The target was a carboxypeptidase regulatory-like domain-containing protein from Planctomycetota.

Target sequence: MPACDWKLLTSILITLFAIGCDRDSEGPELAVVNGTIKYQGDPLENAMVLFLPDTPGDPSASATTDASGRYRLQSATSGNGAIVGRYRVTVTARGPDKVLPEGQSLSGLPGGNTEPGEPLIPSKYFLPDTSGLIGLVESGKNTIDFELTK

Starting minibinder sequence: NDEIEEIKKELDQMKQAQYTALDILEYAKNSKEFKDESYVEFMIDTAKDQKEFLKKARKVLEKNPDENKDLLELIDALEDSVKNLIKEFKKLIQ

Every structure described here, and every gain, loss or neutral effect, was computed rather than measured.

Round 1 changed the binder with Q18M and D23G, both in helix 1. Gln18 had rested on the target's Pro110, while Asp23 had lain against Phe126 and formed a salt bridge with Arg94. Against the running best, the pair was predicted to be far weaker. The variant could not be placed reliably. Glycine removes the charge and tends to loosen a helix, but Met18 may also have contributed.

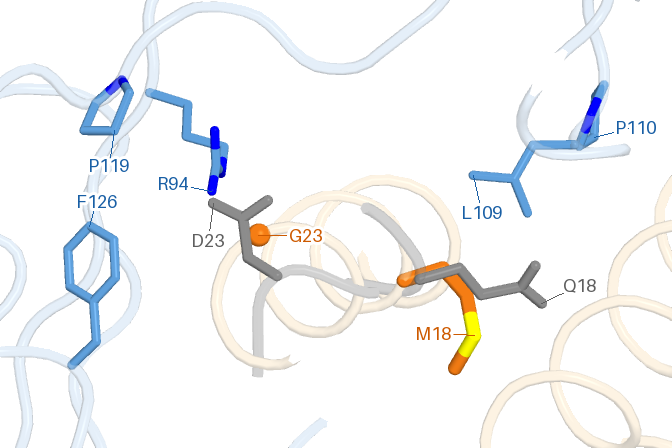
D23G and Q18M near the target's Arg94, Pro110 and Phe126, with old side chains gray, new ones orange and target residues blue. Only one of the repeated predictions is pictured each time, with dashes for its possible hydrogen bonds; the text goes by what most predictions agree on, which may be fewer bonds.

Round 2 combined Y39R in helix 2 with A77M in helix 3. Tyr39 had touched the target's Leu52, Leu127 and Pro128 and hydrogen-bonded to the Phe126 backbone, while Ala77 had grazed the Leu109–Gly112 loop. In the model, these changes seemed to diminish affinity. No dependable arrangement emerged. A charge among nonpolar residues was a plausible cause, though not separable from Met77.

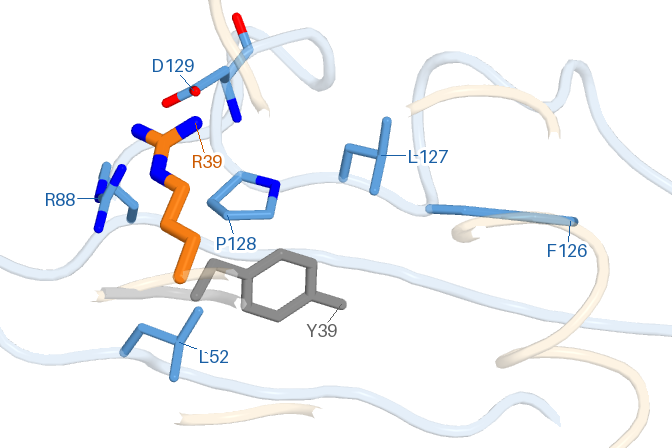
Y39R overlaid on the earlier pose, by the target's Leu52, Leu127 and Pro128.

Round 3 tried T20D and Q50R. Thr20 in helix 1 had sat against the target's Thr92, and Gln50 in helix 2 had brushed Thr15. The predicted outcome was essentially no change in affinity, and neither was kept. Asp20 formed a salt bridge with Arg94, while Arg50 found no lasting partner. The binder moved and its Tyr19 lost packing with Arg94, so the new bridge may have been offset.

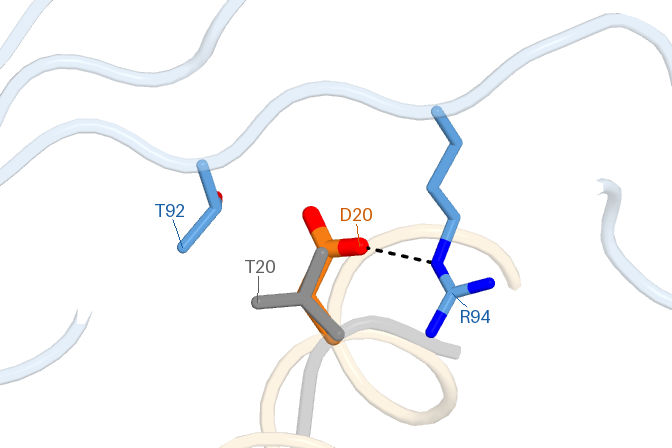
T20D with the target's Thr92 and Arg94.

Round 4 made F42Y in helix 2, where Phe42 had leaned on the target's Leu50. The modelled interaction benefited, and this became the running best. As the binder resettled, Tyr42 reached Leu52 and Ser60 as well. A ring with a polar tip may suit this boundary between leucines and a serine, although no new hydrogen bond appeared.

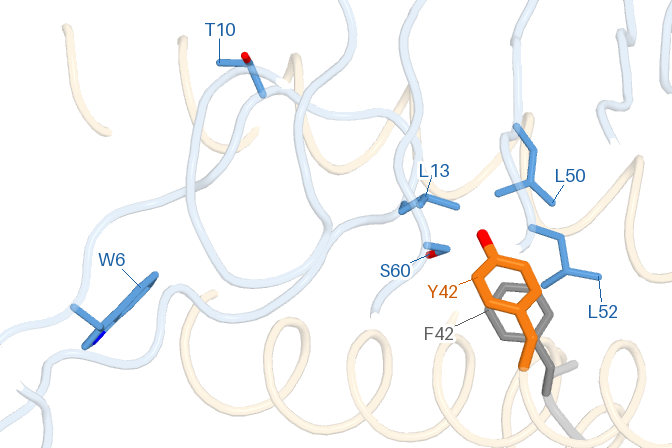
F42Y with the target's Leu50, Leu52 and Ser60.

Round 5 made L78Y in helix 3, where Leu78 had met the target's Pro110. The variant was expected to lose affinity. Its position on the target was uncertain, so contacts offered no explanation; tyrosine may have been too bulky there.

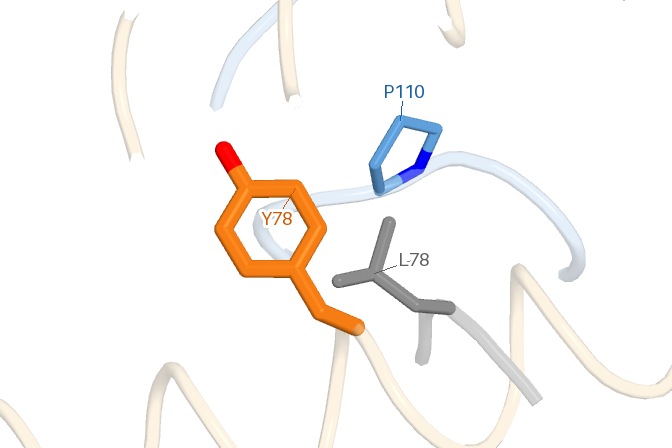
L78Y beside the target's Pro110.

Round 6 made D49N in helix 2, where Asp49 had skimmed the target's Ile14. As a result, predicted affinity held, and the change was set aside. Asn49 only brushed Phe17, suggesting that the negative charge had contributed little.

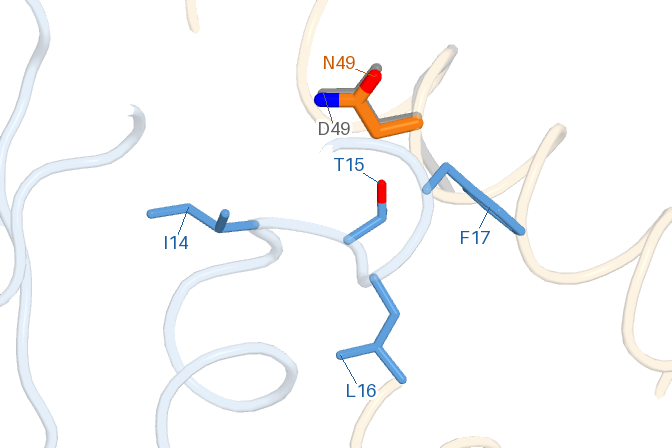
D49N near the target's Ile14 and Phe17.

Round 7 paired E10Q and Q18W in helix 1. Glu10 had lightly met the target's Thr10, Ser11 and Ile14, and Gln18 had rested on Pro110. Compared with the running best, computed binding was far weaker, with no trustworthy pose. As in round 1, a larger nonpolar residue had replaced Gln18, which cast suspicion on that substitution without isolating it.

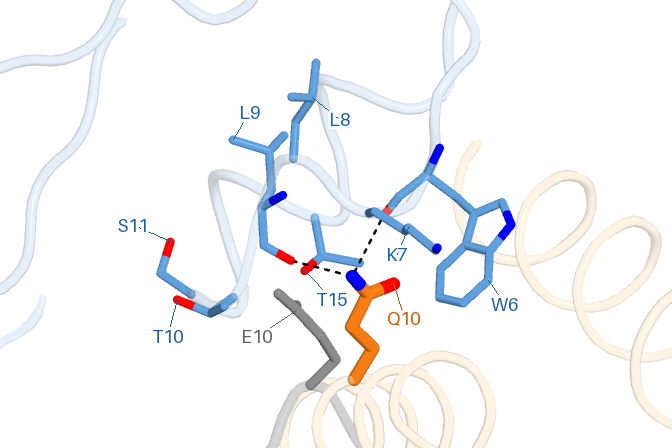
E10Q near the target's Thr10 and Ser11.

Round 8 made Y39F. The binder's Tyr39 had lain among the target's Leu50, Leu52, Leu127 and Pro128, hydrogen-bonding to the Phe126 backbone. The change seemed to enhance predicted affinity greatly and was carried forward. Phe39 kept the nonpolar contacts without the hydrogen bond. The binder shifted, its Tyr27 reaching Ser123 and Lys124 and its Lys15 losing a salt bridge to Asp97. The hydroxyl had probably cost more to bury than its bond repaid.

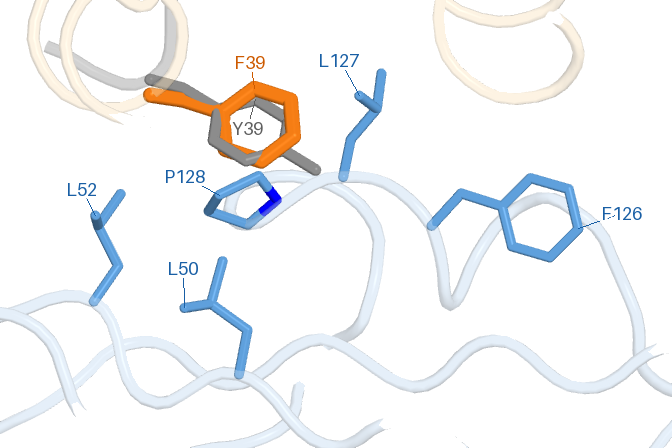
Y39F among the target's Leu50, Leu52, Phe126, Leu127 and Pro128.

Round 9 combined S38A in helix 2 with L74F in helix 3. Ser38 had hydrogen-bonded to the target's Arg88, and Leu74 had touched Pro110. The predicted outcome was a gain of affinity, and both were kept. Ala38 merely grazed Leu52 and Arg88, while Phe74 covered Pro110 and Gly111. A flat ring suits a proline–glycine surface and alanine favors a helix, so either could have helped.

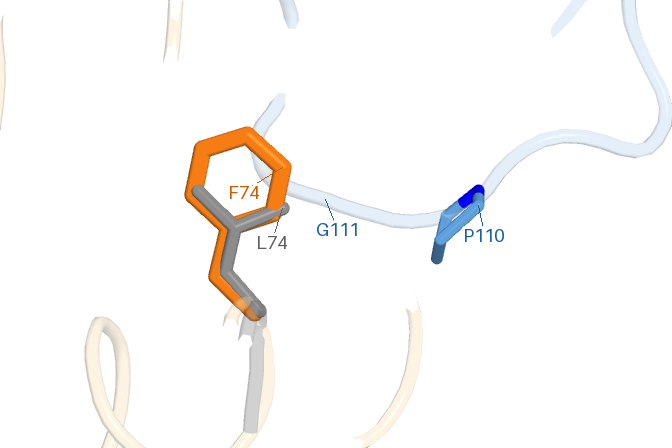
L74F by the target's Pro110 and Gly111, with the old binder overlaid on the new pose.

Round 10 made Y42M, replacing the binder's ring against the target's Leu50, Leu52 and Ser60. The modelled interaction suffered badly. Met42 retained the leucines but not Ser60, and as the binder moved, helix 1 lost contacts with Thr114, Glu115 and Pro116. A flexible chain may have braced the binder less well than a ring.

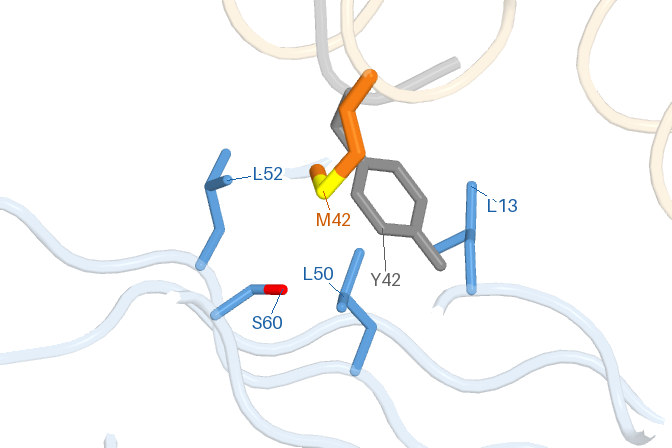
Y42M with the target's Leu50, Leu52 and Ser60.

Round 11 tried Y19F and Q50R. The binder's Tyr19 had hydrogen-bonded to the target's Ser107 and Glu115 and touched Leu109 and Pro116; Gln50 had no regular partner. The variant was expected to keep about the affinity of the running best and was not adopted. Phe19 retained only Pro116, and Arg50 stayed unengaged. The hydroxyl's bonds appeared dispensable, perhaps because water could replace them.

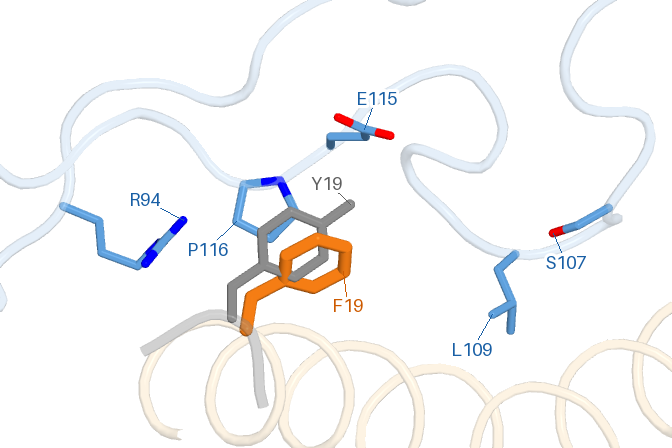
Y19F with the target's Ser107, Leu109, Glu115 and Pro116.

Round 12 paired Y42F and D49K in helix 2. Tyr42 had met the target's Leu50, Leu52 and Ser60, while Asp49 had no stable contact. With these changes, predicted affinity decreased. Phe42 touched the same residues and Lys49 remained free, so the contacts did not explain the loss. It agreed with round 4's preference for tyrosine, though the charge reversal could also have mattered.

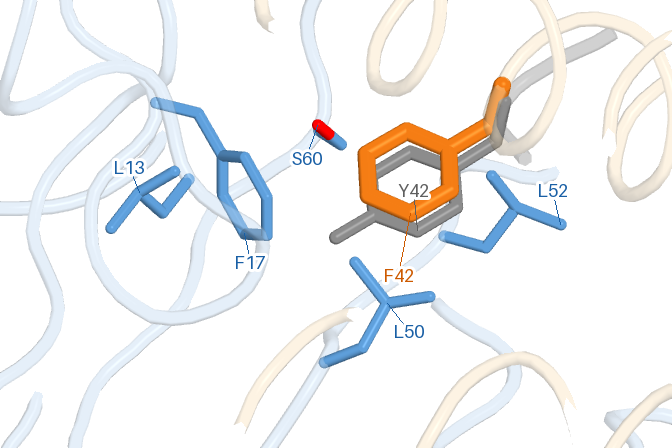
Y42F with the target's Leu50, Leu52 and Ser60.

Round 13 combined Y27A in helix 1 with S31E in the following loop. Tyr27 had spread across the target's Ser123, Lys124, Leu127 and Thr130, and Ser31 had grazed Leu127. Against the running best, the pair was predicted to be stronger, and both were carried forward. In an adjusted pose, Ala27 sat against Phe126 and Leu127, and Glu31 lay along Leu127. The smaller residue may have let the helix approach while the longer one added cover, but neither was tested alone.

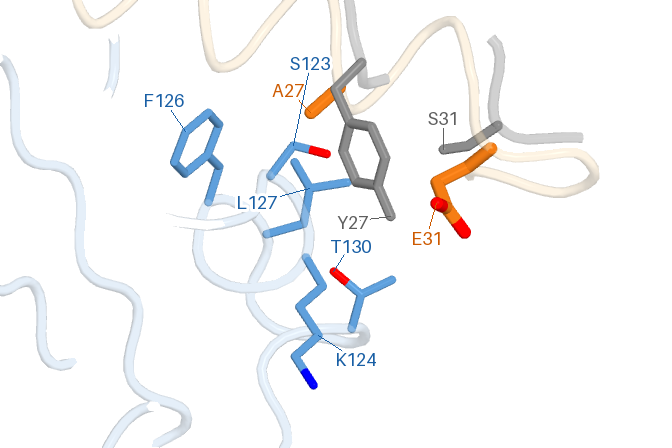
Y27A and S31E by the target's Ser123, Lys124, Phe126, Leu127 and Thr130.

Round 14 tried I7Y and E10R in helix 1, where neither original residue had consistently reached the target. They seemed to leave predicted affinity intact and were dropped. Neither replacement engaged the target either, which probably explained the indifference.

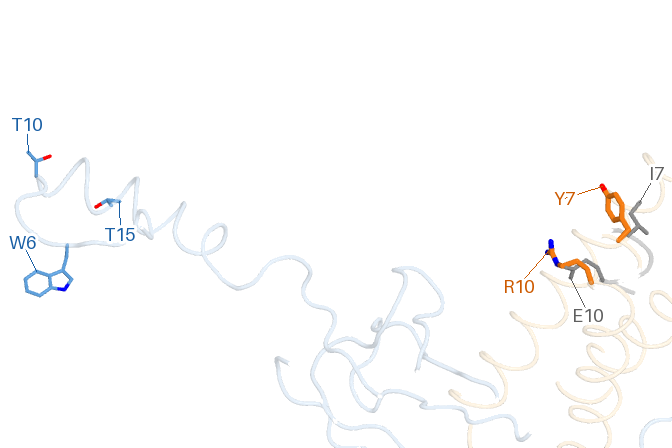
I7Y and E10R with the target's Trp6, Thr10 and Thr15.

Round 15 paired A17S in helix 1 with F34L in the loop after it. Ala17 had no persistent contact, and Phe34 had rested on the target's Leu127. The predicted outcome was a large loss of affinity. Ser17 stayed unengaged and Leu34 touched Leu127 and Asp129, but the binder moved, its Ala28 leaving Leu127 and its Tyr42 leaving Leu52. The ring may have supported that packing, or serine may have weakened the helix.

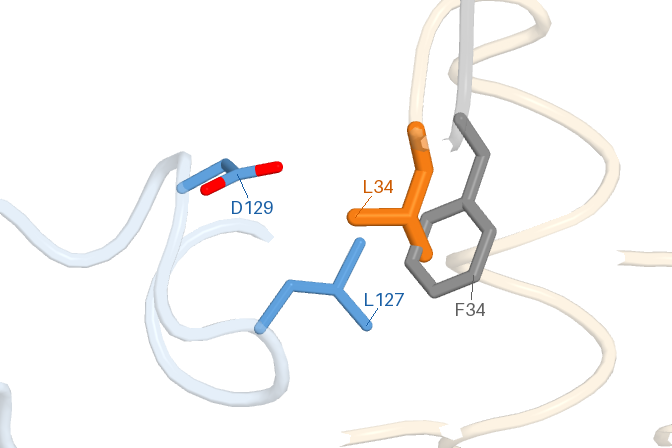
F34L with the target's Leu127 and Asp129.

Round 16 made Y42S, again replacing the binder's ring over the target's Leu50, Leu52 and Ser60. The modelled interaction suffered. Ser42 only skimmed Phe17, Leu52 and Ser60, and helix 2 picked up contacts with the target's Phe17 and Ile19 as the binder moved. A hydroxyl without the ring was apparently insufficient, though it was unclear why the loss was milder than with methionine.

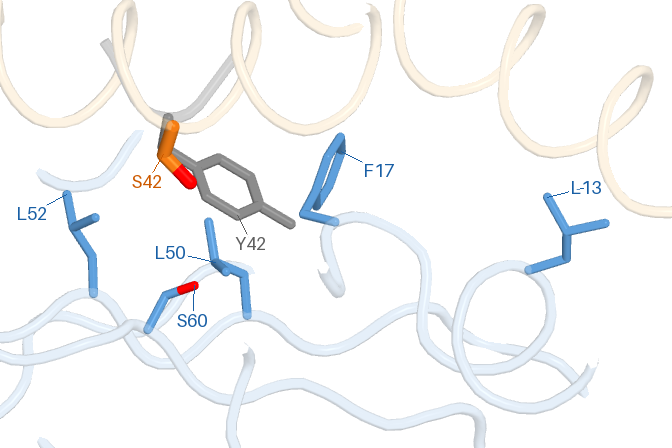
Y42S with the target's Phe17, Leu50, Leu52 and Ser60.

Round 17 made A17Y in helix 1, where Ala17 had not regularly met the target. The variant was expected to keep roughly the same affinity and was not retained. Tyr17 reached the target's Met48 as the binder shifted, so the site had room for a ring but apparently gained little from it.

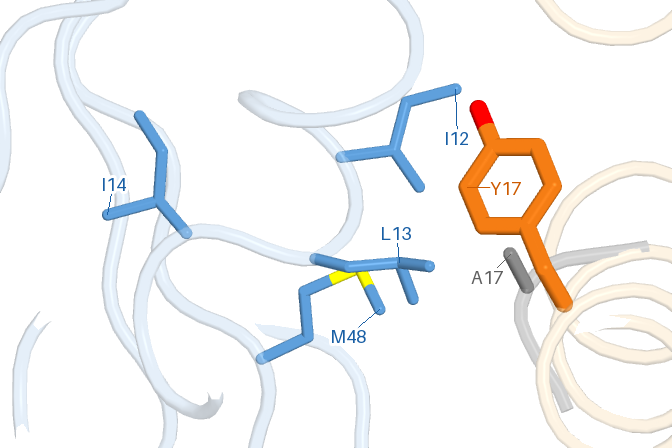
A17Y near the target's Met48.

Round 18 combined E31Q and F39N. The binder's Glu31 had lain along the target's Leu127, and Phe39 had nestled among Leu50, Leu52, Leu127 and Pro128. As a result, predicted affinity decreased sharply. Gln31 only brushed Ser123, Asn39 kept only Leu127, and helix 1 slipped off Thr92 and Phe126. A small polar residue in the nonpolar patch was the likelier cause, though the changes were not separated.

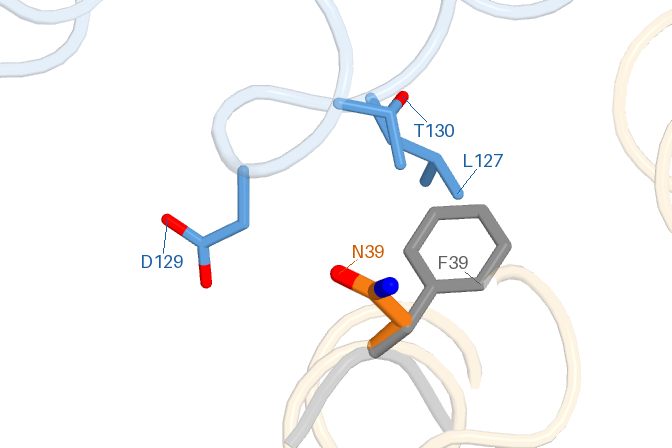
F39N by the target's Leu127, Asp129 and Thr130, with the old binder overlaid on the new pose.

The best design overall came from round 13 and carried Y27A, S31E, S38A, Y39F, F42Y and L74F. Its interface was modelled with confidence, and its predicted binding was far stronger than the starting design's.

Final sequence: NDEIEEIKKELDQMKQAQYTALDILEAAKNEKEFKDEAFVEYMIDTAKDQKEFLKKARKVLEKNPDENKDLLEFIDALEDSVKNLIKEFKKLIQ

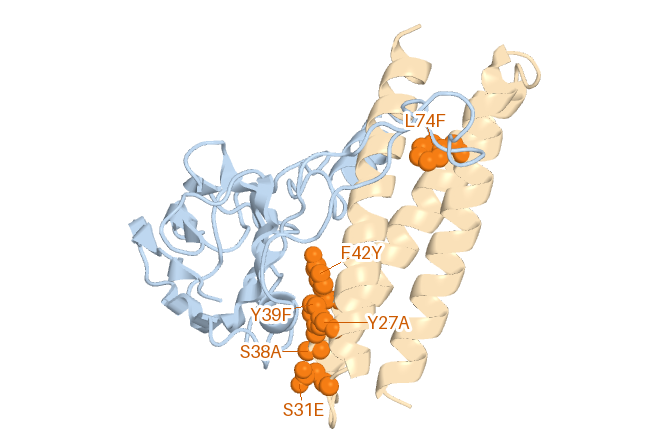
The final complex, with the target pale blue, the binder pale orange and side chains that differ from the start as orange spheres.

The predictions favored close nonpolar cover of the target's Leu50, Leu52, Leu127 and Pro128. The clearest preferences, each isolated by a single change, were phenylalanine at binder position 39 and tyrosine at 42. The binder's Ala27, Ala28, Glu31 and Phe34 surrounded Leu127, and its Phe74 covered Leu109 and Pro110. Support for Ala27, Glu31, Ala38 and Phe74 came from paired changes.

Around this core, the binder's Asp23 and Asp36 formed salt bridges with the target's Arg94 and Arg88, although Asp36 also sat near the like-charged Asp129. The binder's Gln16 hydrogen-bonded to Asp97, its Thr20 and Ile24 met Thr92, and its Tyr19 lay against Pro116, where a ring appeared sufficient.

The predictions argued against methionine or serine at binder position 42 and tyrosine at 78. From paired changes, they also cautioned against charged or small polar residues at 39, large nonpolar residues at 18, glycine at 23 and losing the ring at 34. Changes tried at 7, 10, 17, 49 and 50 brought no predicted gain, and an extra salt bridge or hydrogen bond was a poorer guide than the fit against the target's leucines.